A leucine in a short loop between two helices stood out from the lysines, glutamates and alanines around it in the target, a putative membrane protein from Mucilaginibacter.

The target sequence was: MKNKIFFIPLIAVGLLQACSSSEADKGADSTEVLADNGPVAEQSNVSSPAAADTAFANKAAISGMAEVALGKMAAAKGVSAEVKNFGNMMVKDHSMANEELMGIAKNKNITLPTGLDAEHQAKSDSLSKLSGKAFDEGYIKVMKEGHNKTLAIMNQEANGGQDAELKAFAAKTAPVVKHHLDELQSMK

The starting design, a 68-residue helical minibinder, was: SPSPPLIELKLLKAQLQQQLIQMEKRDEEEEKRGADEEAEEKIDENMGEVIMLIIELDMLIAKMERAQ

Co-folded model of the target and the binder:
């Protein structure tokens, strides 16, 4: 599948170019280091995350934790293979997203919630009381509703956020959430 | 003791739970009769909607109990 093998010889010329690149980058960094007296002082007014970006991060964290918790429940309690497999996908995909969000939030000094809010806890409690086909149907309905809301939240941040990293996270996560919705729709 | 609106919500939840029991019985009976997959699929969708209403009531009841 490496259909670009014919371009490998061109890379040998780029080694000298990489040295120039490195020198130019260090030259620019040295200029910024010379301006380090200035850039650090001018960078001191770099804004904190906007309130809307912080609100997004909090909502995304709660949603992600809920999807992991409910996914574990579905993997354990689900009757159909489709529901169990979807639950495992929720644990995998949202754990990865949750880890990425935590890293961004840490770098920005955003404190994320560490547990479910009352609404998501009540959802979890209600589903935990169901079994058999009723659990599967309840889980599917809860997941459809939750993912529709999460997709809207991701799109809102991606299009209207101010923090570049949180916007990029939202833009990357939205298609994953959309794929989950497509899977849920095929289950009915 | 719970307030009158909270009592009414709990009664509505109990009625929906009873409806769900009847739907499960009907679904089981139709499956034994060999009902086609489209009919079973419709029953499952209706069950899902009733379950979602019960979950929404649970969330509302919990919110009202915390406010008391």
């Amino acid at each position: 599948m490496k259909n670009k093998i014919f371009f490998i010889p061109l890379i040998a010329v780029g080694l000298l170019q990489a040295c120039s690149s490195s020198e130019a980058d260090k030259g620019a960094d040295s200029t910024e280091v010379l301006a380090d007296n200035g850039p650090v002082a001018e960078q001191s007014n770099v804004s904190s995350p906007a309130a809307a970006d912080t609100a997004f991060a909090n909502k995304a964290a709660i949603s992600g934790m809920a999807e992991v918790a409910l996914g574990k429940m579905a993997a354990a309690k689900g009757v159909s293979a489709e529901v169990k497999n979807f639950g495992n996908m929720m644990v995998k995909d949202h754990s990865m997203a949750n880890e990425e969000l935590m890293g961004i939030a840490k770098n920005k000094n955003i404190t994320l919630p560490t547990g479910l809010d009352a609404e998501h806890q009540a959802k979890s409690d209600s589903l935990s009381k169901l079994s058999g086909k009723a659990f599967d149907e309840g889980y599917i309905k809860v997941m459809k509703e939750g993912h529709n809301k999460t997709l809207a939240i991701m799109n809102q941040e991606a299009n209207g956020g101010q923090d570049a990293e949180l916007k990029a996270f939202a833009a990357k996560t939205a298609p994953v959430v959309k794929h989950h919705l497509d899977e849920l729709q095929s289950m009915k | 003791s719970p307030s009158p609106p909270l009592i009414e919500l709990k009664l509505l939840k109990a009625q929906l739970q009873q409806q769900l029991i009847q739907m499960e019985k009907r679904d089981e009976e139709e499956e034994k009769r060999g009902a086609d997959e489209e009919a079973e699929e419709k029953i499952d969708e209706n069950m899902g909607e009733v379950i979602m209403l019960i979950i929404e009531l649970d969330m509302l009841i919990a919110k009202m109990e915390r406010a008391q």

All structures and outcomes came from prediction, and none was measured in an assay. The starting design could not be placed on the target with confidence.

Step 1 introduced M47I in the binder's second helix, and the variant underperformed in silico. A flexible methionine became a stiffer, β-branched isoleucine, but neither version had a reliable pose from which to read a cause.

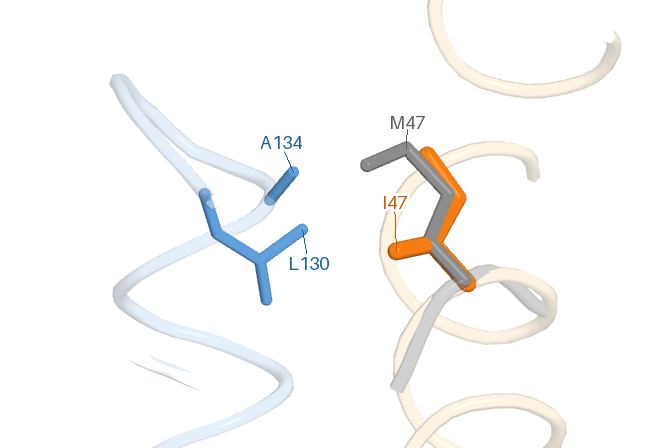
M47I near target Leu130 and Ala134, with the old binder laid onto the new pose, the old side chain in gray, the new one in orange and target residues in blue. In every panel, a dashed line is a polar contact in that particular model; a bond that most other predictions lack is treated as absent in the text.

Step 2 paired E41W with I51K and came out behind the starting design in the prediction. The second helix traded an acid for a bulky aromatic and a hydrophobic residue for a base. The placement stayed uncertain, so contacts offered no explanation.

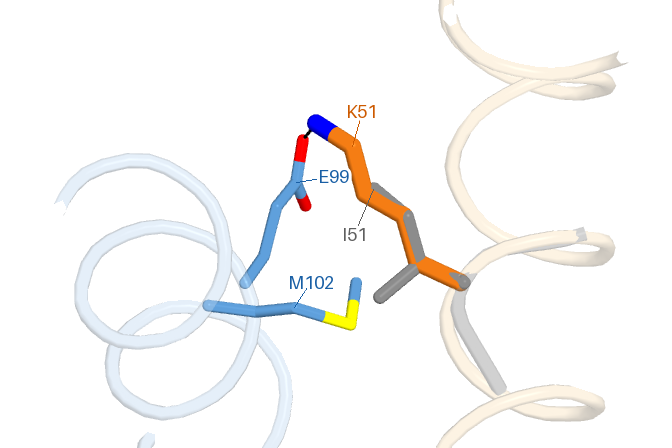
I51K near target Glu99 and Met102, with the old binder laid onto the new pose.

In step 3, E49K and R66I together underperformed in silico. Reversing one charge on the second helix and removing another still gave no trustworthy pose, and the starting design remained the running best.

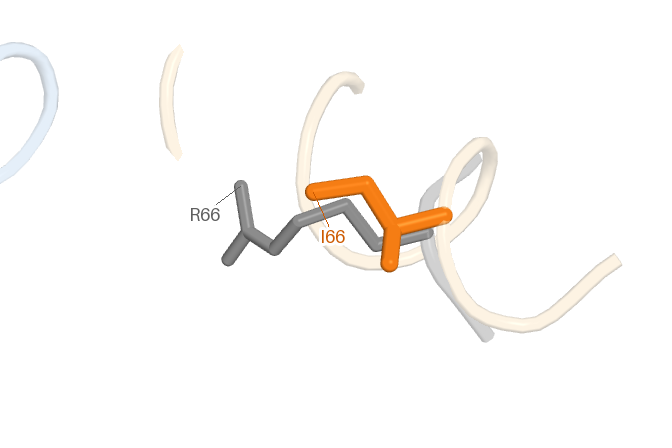
R66I, with the old binder laid onto the new pose and no target residue close enough to draw.

Step 4 made the change K13E in the first helix, which came out ahead in the prediction. The binder now adopted a credible pose, with its Glu13 forming a salt bridge to target Lys129. The charge reversal plausibly turned repulsion from this lysine-rich surface into attraction. K13E was carried forward.

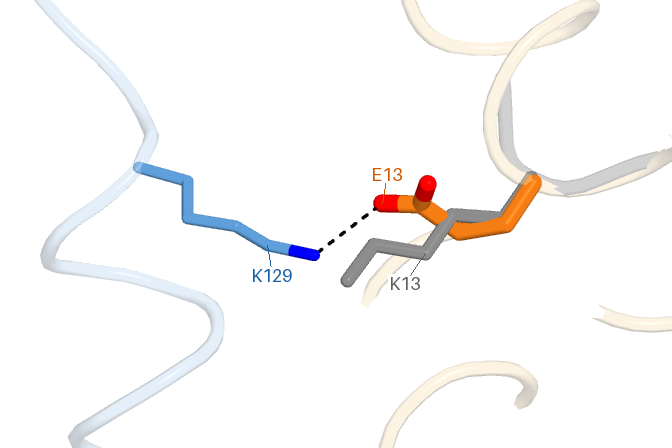
K13E and target Lys129, with the old binder laid onto the new pose.

Step 5 applied M47I to the new running best, and the result underperformed in silico. Binder Met47 had made no consistent contact with the target, yet with isoleucine the pose became unreliable. No lost contact at this position could account for that, although β-branching may have suited the helix less well.

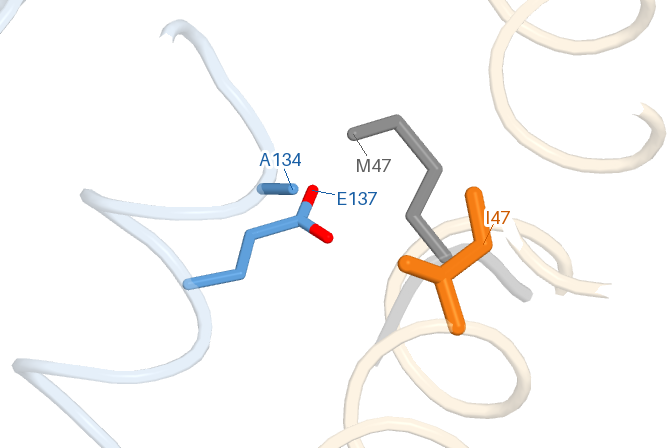
M47I beside target Ala134 and Glu137.

Step 6 combined I55V and R66K, a pair that outperformed the running best in silico and was kept. Binder Ile55 had rested against target Ser126 and Val142, whereas the smaller valine met Lys123 and Val142. Binder Arg66 had lain on target Ala118, while the lysine found no regular partner. As the pose shifted, binder Asp44, Ile51 and Met52 gained packing on target Glu137, Leu130 and Val142, respectively, and binder Leu9, Asp58 and Met59 each lost some. The new hydrophobic contacts may have helped, but neither change could be credited alone.

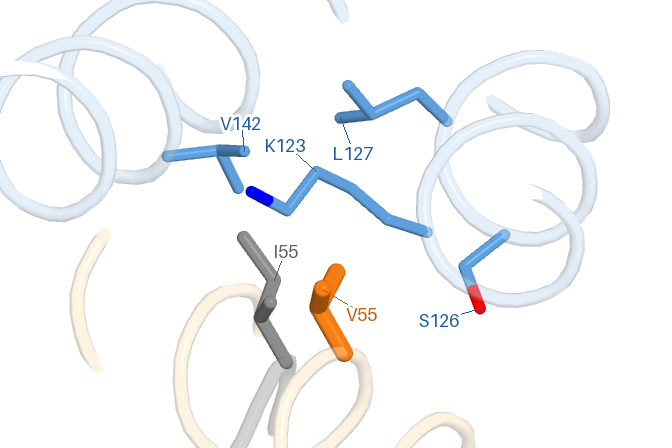
I55V among target Lys123, Ser126, Leu127 and Val142.

With P4A and M59Y, step 7 fell behind in the prediction. Binder position 4 stayed out of the interface. Binder Met59 had packed against target Glu119 and Lys123, and the tyrosine lay over Ala118, Glu119 and Ala122 instead. The binder moved, gaining contacts around target Lys133, Ala134 and Glu137 but parting its Val55 from target Val142 and its Ala62 from target Ala118. Those losses may have outweighed the gains, and both changes were dropped.

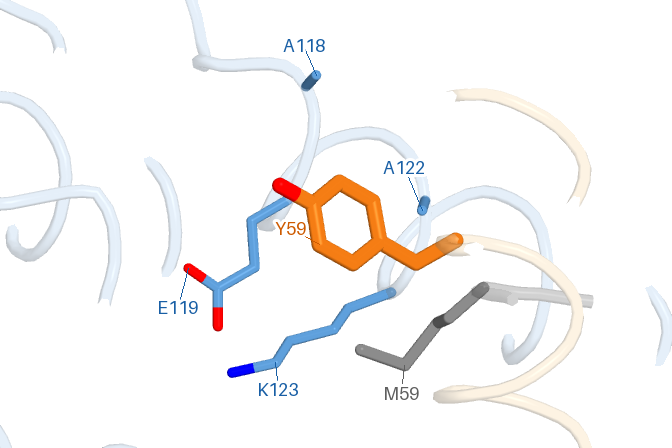
M59Y with target Ala118, Glu119, Ala122 and Lys123.

Step 8 tested D27S in the first helix, and it came out ahead in the prediction. The aspartate's salt bridge with target Lys133 became a hydrogen bond from serine, and binder Glu24 gained packing on target Ala134. Other binder acids lay near that lysine, so a small neutral partner may have eased the crowding of negative charge. Ser27 joined the running best.

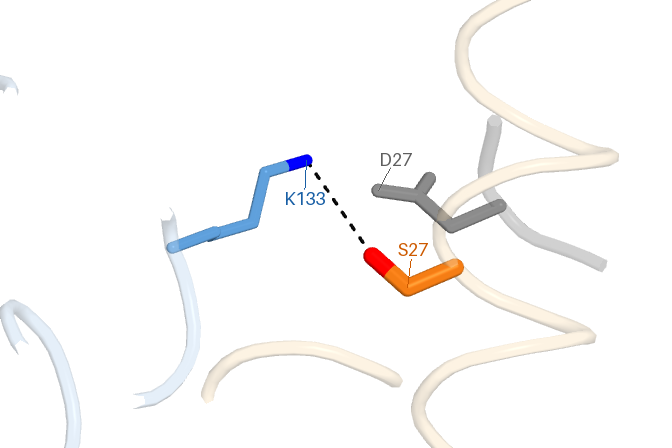
D27S and target Lys133.

The change in step 9 was L6I, which outperformed the running best in silico and was retained. Neither isomer, early in the first helix, touched the target persistently. Elsewhere, binder Leu53 gained contact with target Ala12 and binder Asp58 returned to target Ser126, so any effect was presumably indirect.

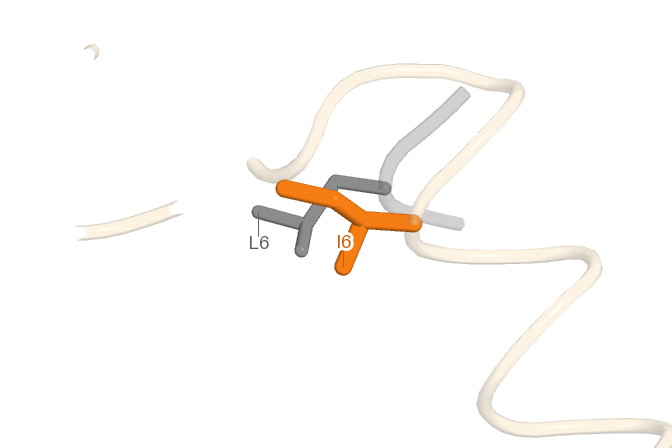
L6I, with no target residue close enough to draw.

Step 10 introduced A62I near the end of the second helix and came out far behind in the prediction. The alanine had touched only target Ala118, while the isoleucine also reached Gln121 and Ala122. The pose shifted, and binder Glu13 and Asp58 made gains, but binder Glu24, Leu53 and Val55 lost their packing on target Ala134, Ala12 and Val142, respectively. In this background, the extra bulk apparently cost more along the interface than it added locally.

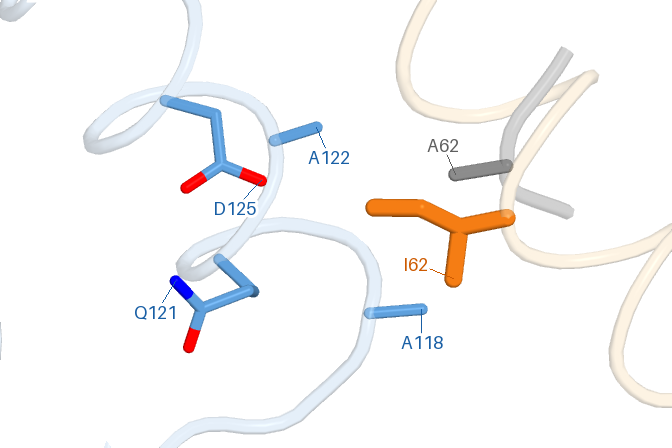
A62I with target Ala118, Gln121, Ala122 and Asp125.

Step 11 brought together G48I, L53E, M59Y and A62I, and the set outperformed the running best in silico. Binder Gly48 had only grazed target Glu137 and Lys141, whereas isoleucine packed against both, as their long side chains allow. At binder position 53, leucine on target Ala12 gave way to glutamate on target Phe6. Binder Tyr59 left target Lys123 to cover Ala118 and Glu119, and binder Ile62 again spanned target Ala118, Gln121 and Ala122.

In the shifted pose, binder Glu13 recovered its salt bridge with target Lys129, and binder Glu24 left target Ala134 to hydrogen-bond with the backbone of Lys133. Binder Glu31 and Glu40 lost their salt bridges to that lysine. Both M59Y and A62I had featured in unsuccessful steps, which suggested that their value depended on context, perhaps on Ile48 supporting the helix farther along. No variant isolated that effect, and all four changes were carried forward.

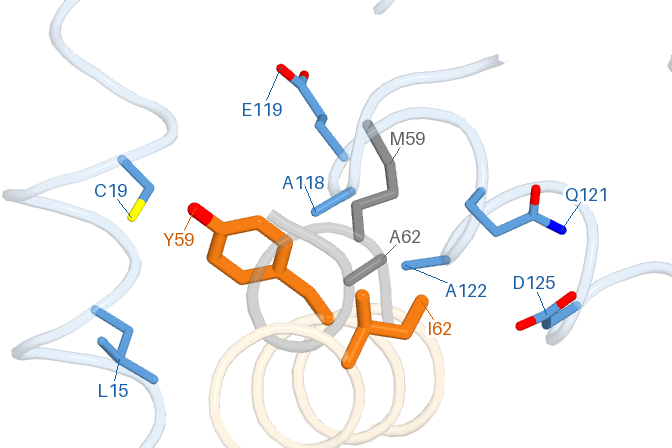
M59Y and A62I with target residues including Ala118, Glu119, Gln121 and Ala122.

Step 12 returned to M47I, which came out far behind in the prediction. Binder Met47 now packed on target Ala134, and with isoleucine the binder could no longer be placed reliably. Since the change had lost in every background, including one without that contact, methionine's better fit to a helix may have mattered along with its reach.

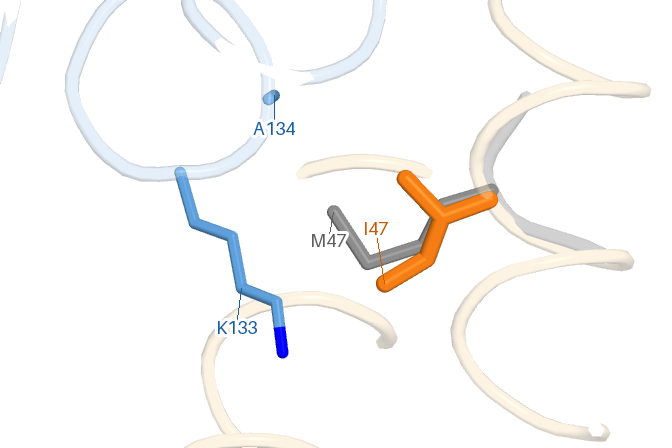
M47I near target Lys133 and Ala134, with the variant laid onto the earlier design's pose.

In step 13, L12M, Q17F, I48F and I62T together underperformed by a wide margin in silico. Binder Leu12 had made no lasting target contact and binder Gln17 only brushed target Lys129, but both isoleucines had been packed at the interface. No dependable pose remained. A rigid ring at position 48 or a smaller, polar residue at 62 could have disrupted the fit, though the cause was not isolated.

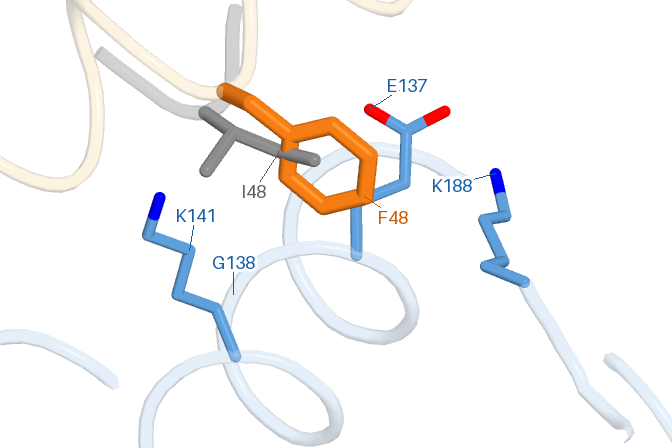
I48F with target Glu137, Gly138, Lys141 and Lys188.

Step 14 combined Q15I, V50I, I54L and K66Y, and the variant finished far behind in the prediction. Binder Gln15 and Val50 had lacked stable target contacts, while binder Ile54 and Lys66 only skimmed target Ser126 and Ala118, respectively. The pose nevertheless became uncertain, a loss that such light contacts did not explain.

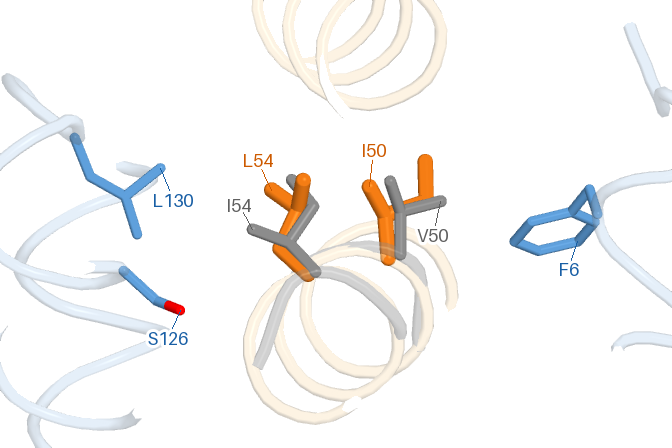
I54L and V50I near target Phe6, Ser126 and Leu130, with the variant laid onto the earlier design's pose.

Step 15 placed Q17L and M23L in the first helix, and the pair came out ahead in the prediction. Binder Gln17 had brushed target Lys129, and the leucine lightly touched Leu130 as well, while position 23 stayed clear of the target. With a shift in pose, binder Glu13 gained packing on target Lys129 and binder Ile48 left target Glu137. A more hydrophobic neighbor for target Leu130 may have helped, though the contact was faint and the changes were not separated. Both were kept.

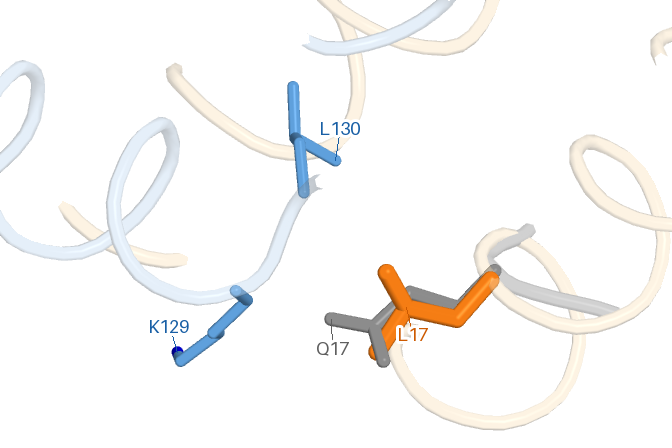
Q17L beside target Lys129 and Leu130.

Step 16 tried D44L in the second helix, which drew about level with the running best in silico. Binder Asp44 had formed a salt bridge with target Lys133 while sitting near the like charge of target Glu137. Leucine simply packed on that lysine, and in the shifted pose binder Val55 gained a backbone hydrogen bond with target Ser126. The lost attraction and the relieved repulsion may have roughly canceled, and Asp44 stayed.

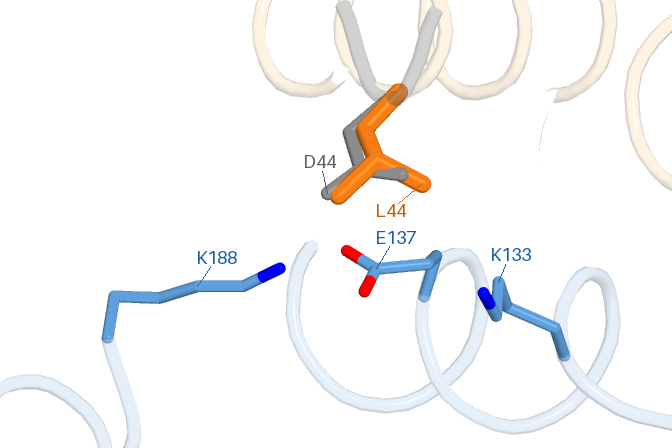
D44L with target Lys133, Glu137 and Lys188.

The best design overall came from step 15. It carried L6I, K13E, Q17L, M23L, D27S, G48I, L53E, I55V, M59Y, A62I and R66K, and it far outperformed the start in silico, with a confidently predicted interface.

Its sequence was: SPSPPIIELKLLEAQLLQQLIQLEKRSEEEEKRGADEEAEEKIDENMIEVIMEIVELDYLIIKMEKAQ

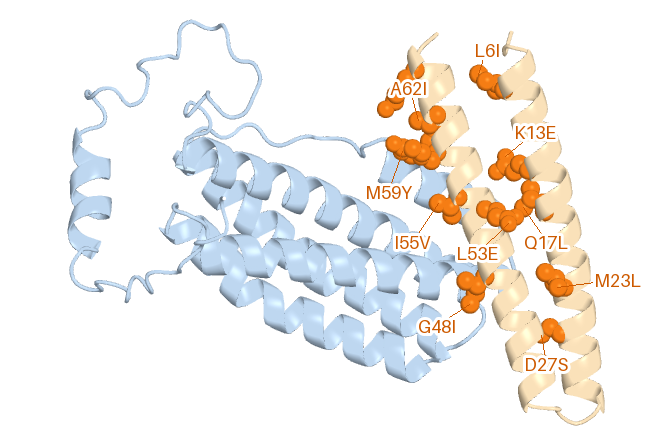
The final complex, with the target in pale blue, the binder in pale orange and side chains that differ from the start as orange spheres.

Overall, the predictions favored acidic and polar partners for the lysines flanking target Leu130. Binder Glu13 and Asp58 formed salt bridges with target Lys129, and Asp58 also hydrogen-bonded to target Ser126. Target Lys133 was met by binder Glu24, Ser27 and Asp44, with serine preferred over aspartate at 27 and leucine about equal to aspartate at 44.

Along the second helix, the modeled interface relied on hydrophobic side chains. Binder Met47 and Ile51 covered target Ala134, with Ile51 also reaching Leu130 and Gly138. Binder Ile48 and Met52 lay against target Lys141, and binder Ile54 and Val55 against target Ser126. Binder Tyr59 and Ile62 covered the patch from target Ala118 to Ala122, but were favored only when introduced together with G48I and L53E. The predictions argued against lysine at binder position 13, isoleucine at 47, and added bulk at 62 without accompanying changes.